Designing a nanobody against a CopG ribbon-helix-helix protein

The target was a ribbon-helix-helix CopG domain-containing protein from Limosilactobacillus: MPKQTTIRLPIELTQSVDELAERLGFSRSDIIKTAILRYLLTDRLNDFNETTVGSGNFVRTVIYLNDNLKGYLKQLSSATNTSINALIIYATLKTCDHYSKLLTELGL

The binder began as this nanobody: EVQLVESGGGLVQAGGSLGLSCSASGLNLQYYDNGWYRQAPGKQREFVARISLGGSIDYADTVKGRFTISRDNAKNTVYLQMNSLKPEDTAVYYCSSELLFRIAYWGQGTLVTVSS

The predicted pose of the binder on its target:
Amino acid sequence: MPKQTTIRLPIELTQSVDELAERLGFSRSDIIKTAILRYLLTDRLNDFNETTVGSGNFVRTVIYLNDNLKGYLKQLSSATNTSINALIIYATLKTCDHYSKLLTELGL
Amino acid sequence: EVQLVESGGGLVQAGGSLGLSCSASGLNLQYYDNGWYRQAPGKQREFVARISLGGSIDYADTVKGRFTISRDNAKNTVYLQMNSLKPEDTAVYYCSSELLFRIAYWGQGTLVTVSS
């Protein structure tokens, strides 16, 4: 059973996610979950640096994660000494980059 | 409220190097695509380099291997290191910050002159 999880995203990043969601026919939550699956379950964390999360305005966003995925994120958080929220921001930045390039290449 | 301010421009001999910086206020650069463009007298503004919000980097073919873009999130600043400069690199260099598919902010520009 998926459970409600609240995260905080920078308002600028949320605007980019919402634009991509509209163009792709996804919800904001869908974009964020694909980001988690694509970028937090791979070795792409090699370029991860601590995110500056203390500046600017944040938007609360609800996503639904099952216990297995939440448990994995908690393990990753401990192993990287990085909050789950910062990891999700990192993954979301990478996903925005991926889909914007794809949409540009497709002329969408 | 949003301001992008370029600095580091000047006169340099061909073959030399010059570092440009672009400081931002009123926005957080790390959530934007950040780029450098240049405009030579009598020519259209042309793309030079871009670092995306996700960290991907792209260069114009004419500057690959000579120019390096980077971003320092703690300083809210984007840099362009220009090496092996040629007279044809002479231009006003502008930094930009673009929210995906939407808003572009531009600096006032900094002049780079490369003498032969």

We number each chain sequentially, without an antibody numbering scheme. Every structure and every shift in binding was a computational prediction, unconfirmed by measurement.

The site was mostly helical. On the target, it took in P10 to R23, L93 to L103, and a loop carrying T52 and S55. The binder's CDR1 lay near target P10, E12 and that loop, while CDR2 faced target L93, K94 and D97. CDR3 reached across both helical stretches. The starting design was our first lead, and each variant was built on the current lead and compared with it.

1. With Y31H+F101Y in place, predicted binding fell sharply. Binder Y31 had rested on target P10, E12 and L93, and binder F101 on target R23, S100 and L103. The changes shrank one ring and made both more polar, which may have weakened that packing. No reliable pose emerged, and the starting design remained the lead.

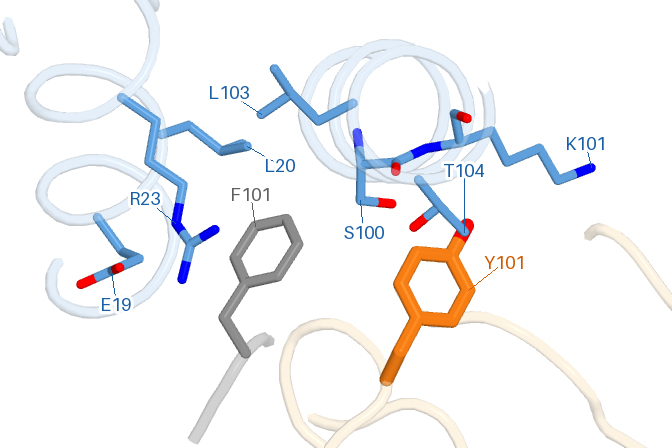
F101Y overlaid on the earlier pose near target L20, R23 and L103, with the old side chain gray, the new one orange and target residues blue. The close-ups each come from a single predicted structure, whose polar contacts are dashed; the text counts only contacts that most of the models share.

2. The predicted outcome of G54L+F101L was a large loss. Binder G54, in CDR2, had made a backbone hydrogen bond to target K94. Leucine added bulk there and removed the aromatic ring at binder position 101. The complex could not be modelled with confidence, so either change might have been responsible.

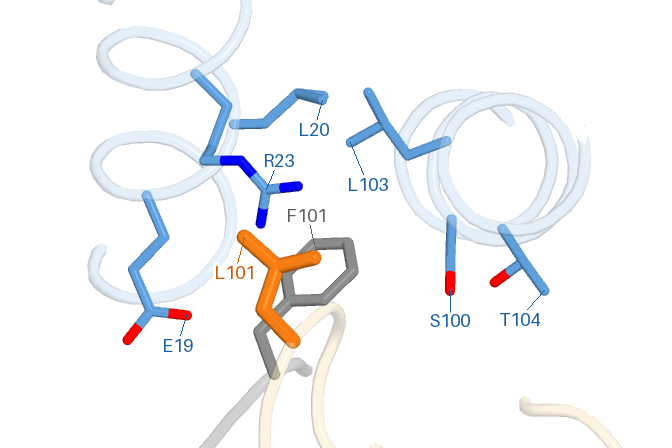
F101L beside target L20, R23 and L103.

3. N28T+I103T appeared, in the prediction, to improve binding. Binder N28, in CDR1, had hydrogen-bonded to target S55, whereas the threonine only grazed target E12. Binder position 103, in CDR3, made no lasting contact either way. The contacts did not explain the gain, but both changes entered the lead.

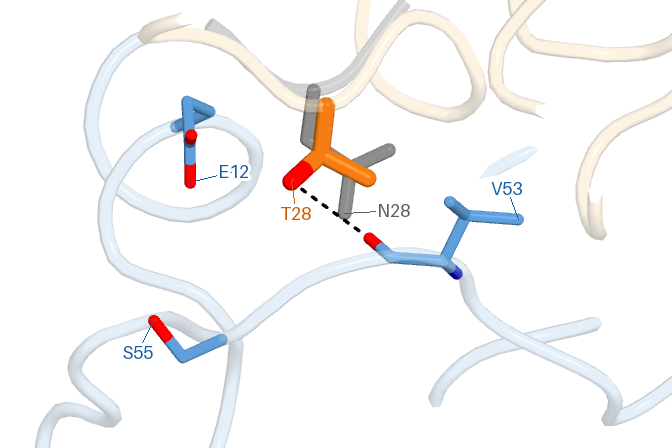
N28T with target E12, V53 and S55.

4. Once Y31K+G54I was in the sequence, expected affinity was much lower. Lysine might have complemented target E12, but it lacked the ring that binder Y31 laid against target P10 and L93. Isoleucine put a branched side chain where the backbone of binder G54 bonded to target K94 and D97. No dependable pose was found.

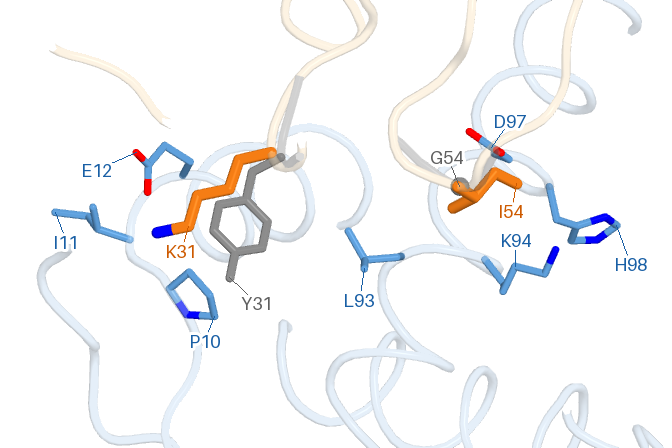
Y31K+G54I overlaid on the earlier pose near target P10, E12, K94 and D97.

5. With L53A+F101W in place, modelled binding fell. Binder L53, in CDR2, had packed against target L93 and C96, and alanine hardly reached L93. The tryptophan kept target E19, L20 and R23, exchanging L103 for S100. Lost hydrophobic contact at binder position 53 was a plausible cause, though the larger ring may have contributed.

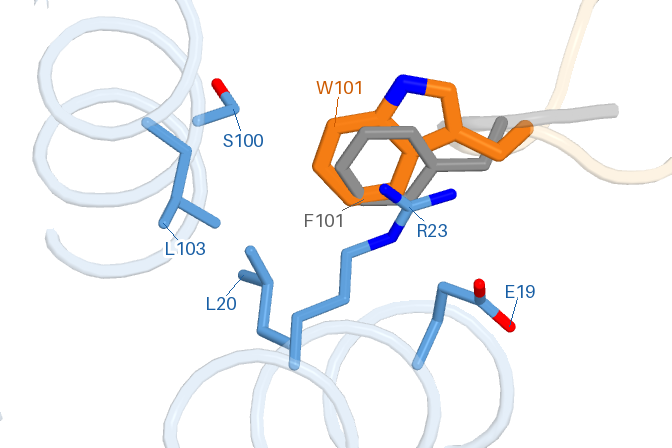
F101W among target E19, L20, R23, S100 and L103.

6. The computed outcome of Y32F+S52G was essentially no change. Binder F32 leaned on target E12 just as the tyrosine had, suggesting that the hydroxyl added little. Binder G52 gave up the serine's hydrogen bond to target D97. However, the backbones of binder G55 and S56 now bonded to that aspartate, and binder L53 packed against it, perhaps compensating. We kept the current lead.

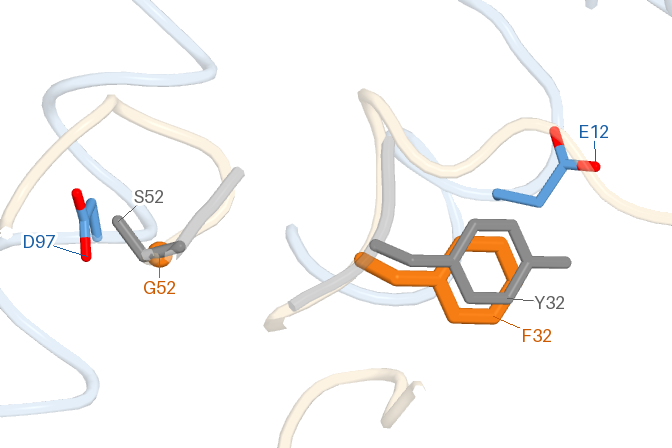
Y32F+S52G with target E12 and D97.

7. Y31A+L53N was predicted to impair binding severely. Binder Y31 and L53 had both touched target L93, one from CDR1 and the other from CDR2. Removing the ring and making the leucine polar probably stripped that patch of its nonpolar partners, although no trustworthy pose was available to show it.

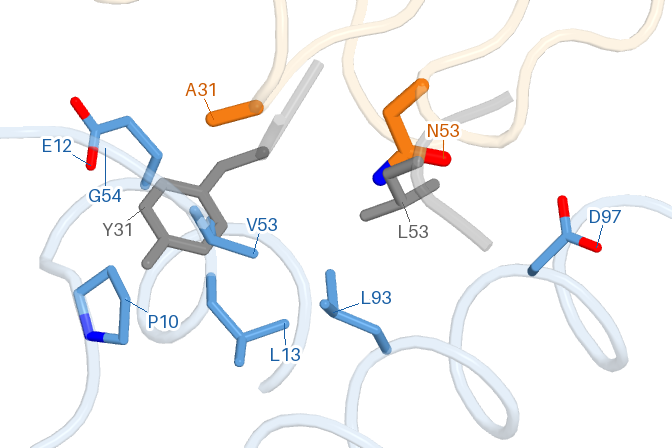
Y31A+L53N near target P10, E12, L13 and L93.

8. Once Y32R+R102K was in the sequence, predicted affinity was higher. Binder Y32 had simply packed against target E12, and the arginine formed a salt bridge with it. In CDR3, binder K102 preserved the salt bridge to target E19. Binder T28 also gained hydrogen bonds to target E12, while binder Y31 shifted from target L93 to L13. Better pairing with E12 was the likeliest explanation, though neither change was tested alone. This variant became the current lead.

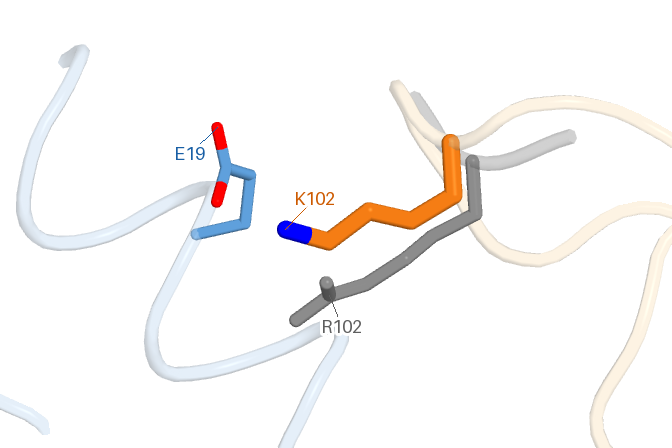
R102K beside target E19.

9. With S56D+L100R in place, computed binding dropped steeply. Binder S56, in CDR2, had only brushed target D97. The aspartate gained a salt bridge to target K101 but sat close to the like charge of D97. Binder L100, in CDR3, had nestled against target S16, L20 and S100; arginine kept only S100 and hydrogen-bonded to target T104 and the L108 backbone. Binder R32 and L99 also lost their contacts with target E12. The new polar bonds apparently could not offset these costs.

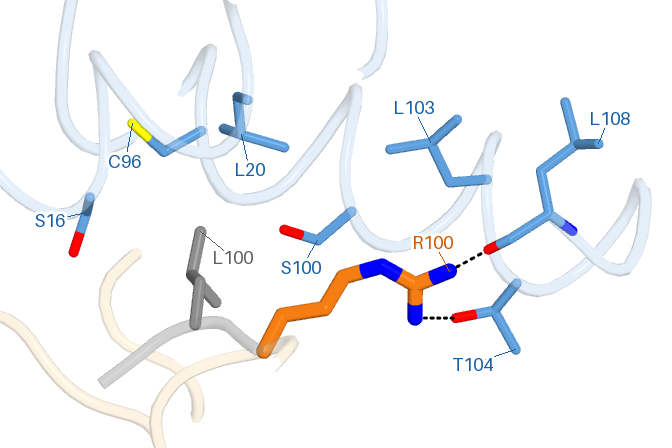
L100R with target S16, L20, S100, T104 and L108.

10. The modelled outcome of G54A+F101Y was a heavy loss. These were small additions: a methyl where binder G54 bonded to target K94 and D97, and a hydroxyl on the ring lying against target E19, L20 and R23. Yet no convincing pose remained, suggesting that at least one position had little tolerance.

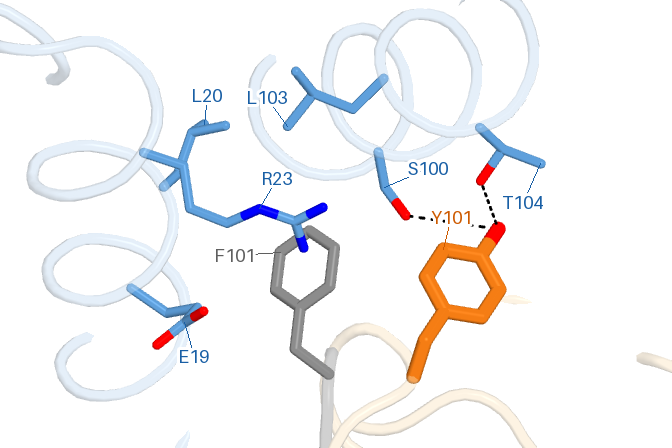
F101Y beside target E19, L20 and R23.

11. R32N+F101M appeared to impair predicted binding greatly. Asparagine, short and neutral, could not reproduce the salt bridge from binder R32 to target E12. Methionine kept binder position 101 hydrophobic but replaced a flat ring with a flexible chain. Without a reliable pose, we could not separate the two effects.

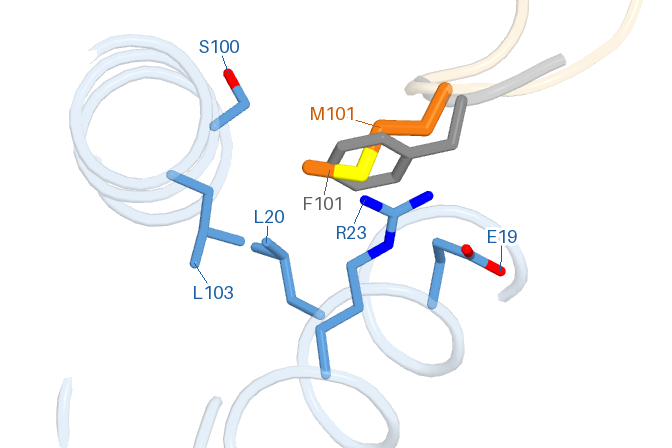
F101M near target E19, L20 and R23.

12. Once T28V+Y31E was in the sequence, expected affinity was far lower. Valine matched the shape of binder T28 but lacked a hydroxyl to offer target E12. Glutamate replaced a ring that had covered target P10, E12 and L13, and might have been repelled by E12. The model settled on no clear pose.

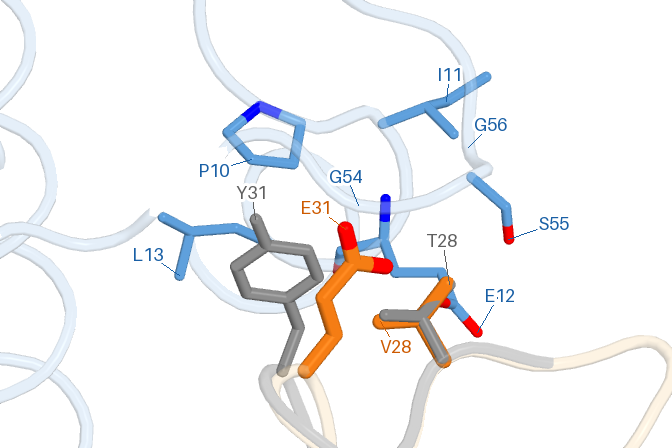
T28V+Y31E overlaid on the earlier pose near target P10, E12, L13 and S55.

13. With L53Y+L100G in place, predicted binding fell a long way. Tyrosine may have fitted poorly where binder L53 met target L93 and C96, while glycine removed the side chain that had contacted target S16, L20 and S100. Both leucines were gone at once, and the placement of the binder was uncertain.

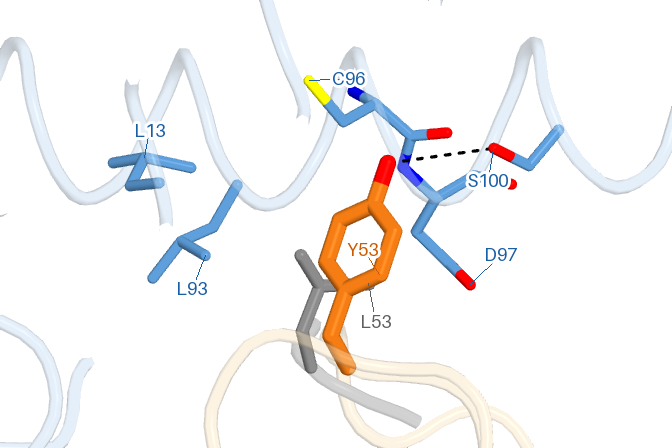
L53Y among target L13, L93, C96 and D97.

14. The computed outcome of Y31E+L53R was a major loss. Both changes put charges where binder side chains had packed, Y31 against target P10, E12 and L13, and L53 against target L93 and C96. Burying charge on such largely nonpolar surfaces is generally costly, but there was no credible pose to inspect.

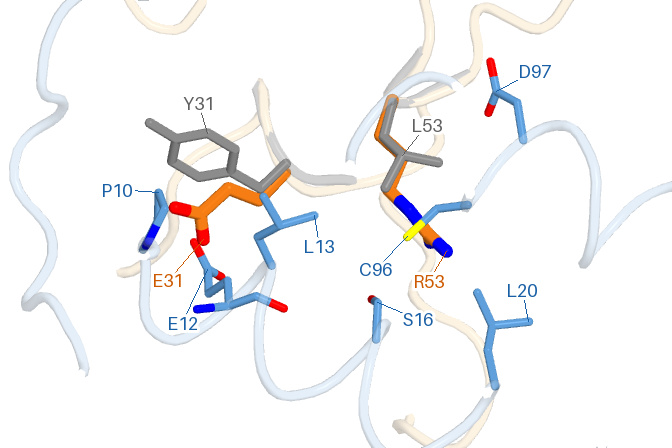
Y31E+L53R overlaid on the earlier pose near target P10, E12, L13 and C96.

15. Y31N+G54I was predicted to weaken binding drastically. Asparagine offered little of the surface that binder Y31 had presented to target P10 and L13. Isoleucine may have crowded the close approach of the CDR2 backbone to target K94 and D97. Again the pose was unreliable.

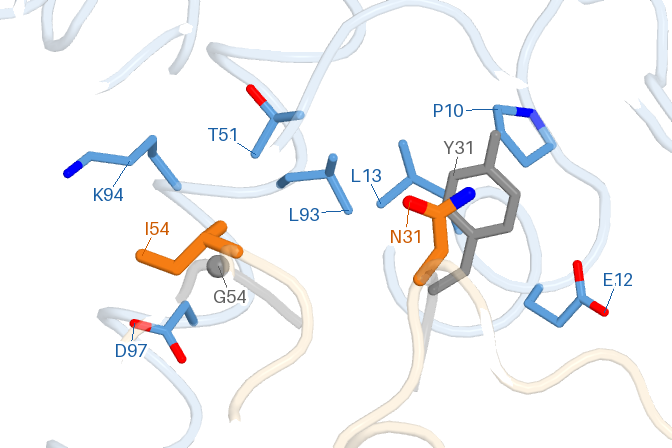
Y31N+G54I near target P10, E12, K94 and D97.

16. Once S56I+L100I was in the sequence, modelled affinity was about the same. Binder I56 packed against target D97, which the serine had only skimmed. Binder I100 retained target S16, L20 and S100 and added C96. Nearby, binder L99 gained target Q15, while binder F101 lost target L20. Both positions seemed to tolerate an aliphatic side chain, and the lead was unchanged.

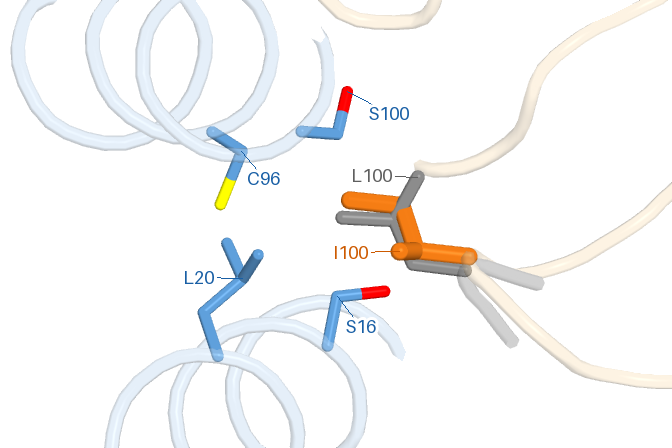
L100I with target S16, L20, C96 and S100.

17. With T28L+F101Y in place, predicted binding fell sharply. Binder L28 lost the threonine's hydrogen bonds to target E12 and made only glancing contact with E12 and S55. Binder Y101 kept target R23 but left E19 and L20. Binder Y31 regained target L93, which apparently did not make up for losses in both loops.

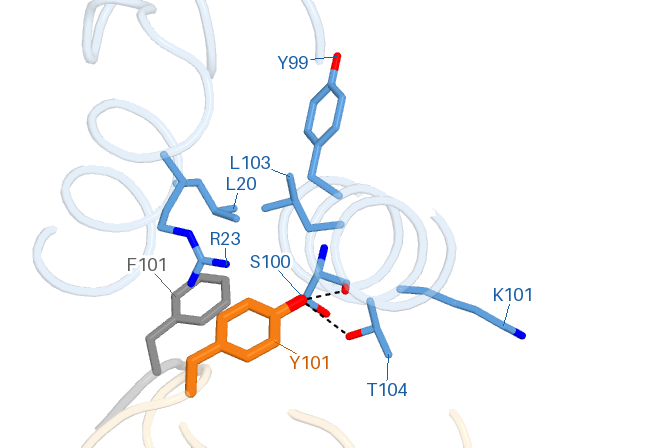
F101Y near target L20, R23 and L103.

18. The predicted outcome of D33N+G55D was an improvement. Binder D33, in CDR1, had sat near the like charge of target D97; the neutral asparagine made no persistent contact. Binder D55, in CDR2, only grazed target D97, as the glycine had. Binder L53 traded target C96 for D97, binder G54 lost its bond to target D97, and binder L100 lost target L20. Relief of repulsion may have helped, but the changes were not separated. Both were carried forward.

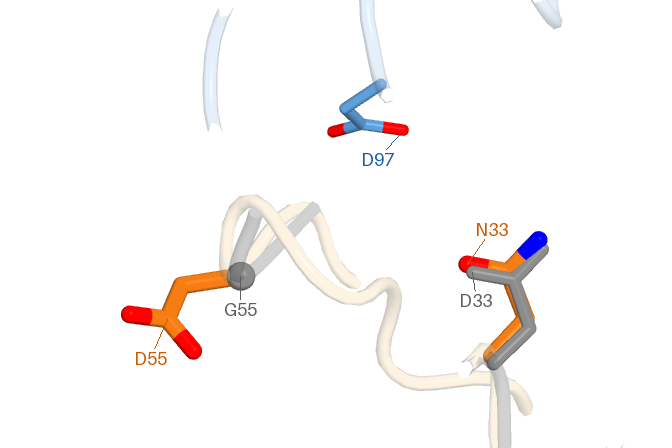
D33N+G55D beside target D97.

That variant was the best overall, combining N28T+Y32R+D33N+G55D+R102K+I103T. Its modelled interface was confident, and its predicted binding was far better than at the start.

The final sequence was: EVQLVESGGGLVQAGGSLGLSCSASGLTLQYRNNGWYRQAPGKQREFVARISLGDSIDYADTVKGRFTISRDNAKNTVYLQMNSLKPEDTAVYYCSSELLFKTAYWGQGTLVTVSS

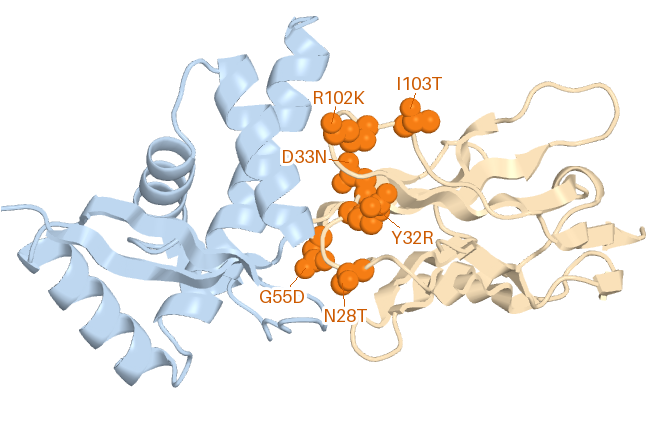
The final complex, with the target pale blue, the binder pale orange and side chains that differ from the start as orange spheres.

So what did this target want? Because changes came in pairs, our answers are inferences. The predictions favored hydrogen-bonding and positive partners for target E12, supplied by binder T28 and R32. Around target D97, they favored a neutral residue at binder position 33. Binder S52 and S56 hydrogen-bonded to that aspartate in the final model, although both seemed replaceable. Binder position 102 accepted arginine or lysine opposite target E19, but that salt bridge was not among the final contacts.

The predictions also favored keeping the packing core: binder Y31 on target P10 and E12, binder L53 on target L93, leucine or isoleucine at binder position 100 against target S16 and S100, and binder F101 across target L20, R23 and L103. Binder G54 was best left without a side chain beside target K94.

Every variant that replaced binder Y31, L53, G54 or F101 was predicted to bind less well, even when the swap looked conservative. The predictions argued for leaving those positions alone, keeping charge out of the packing core, and seeking gains in the polar residues around it.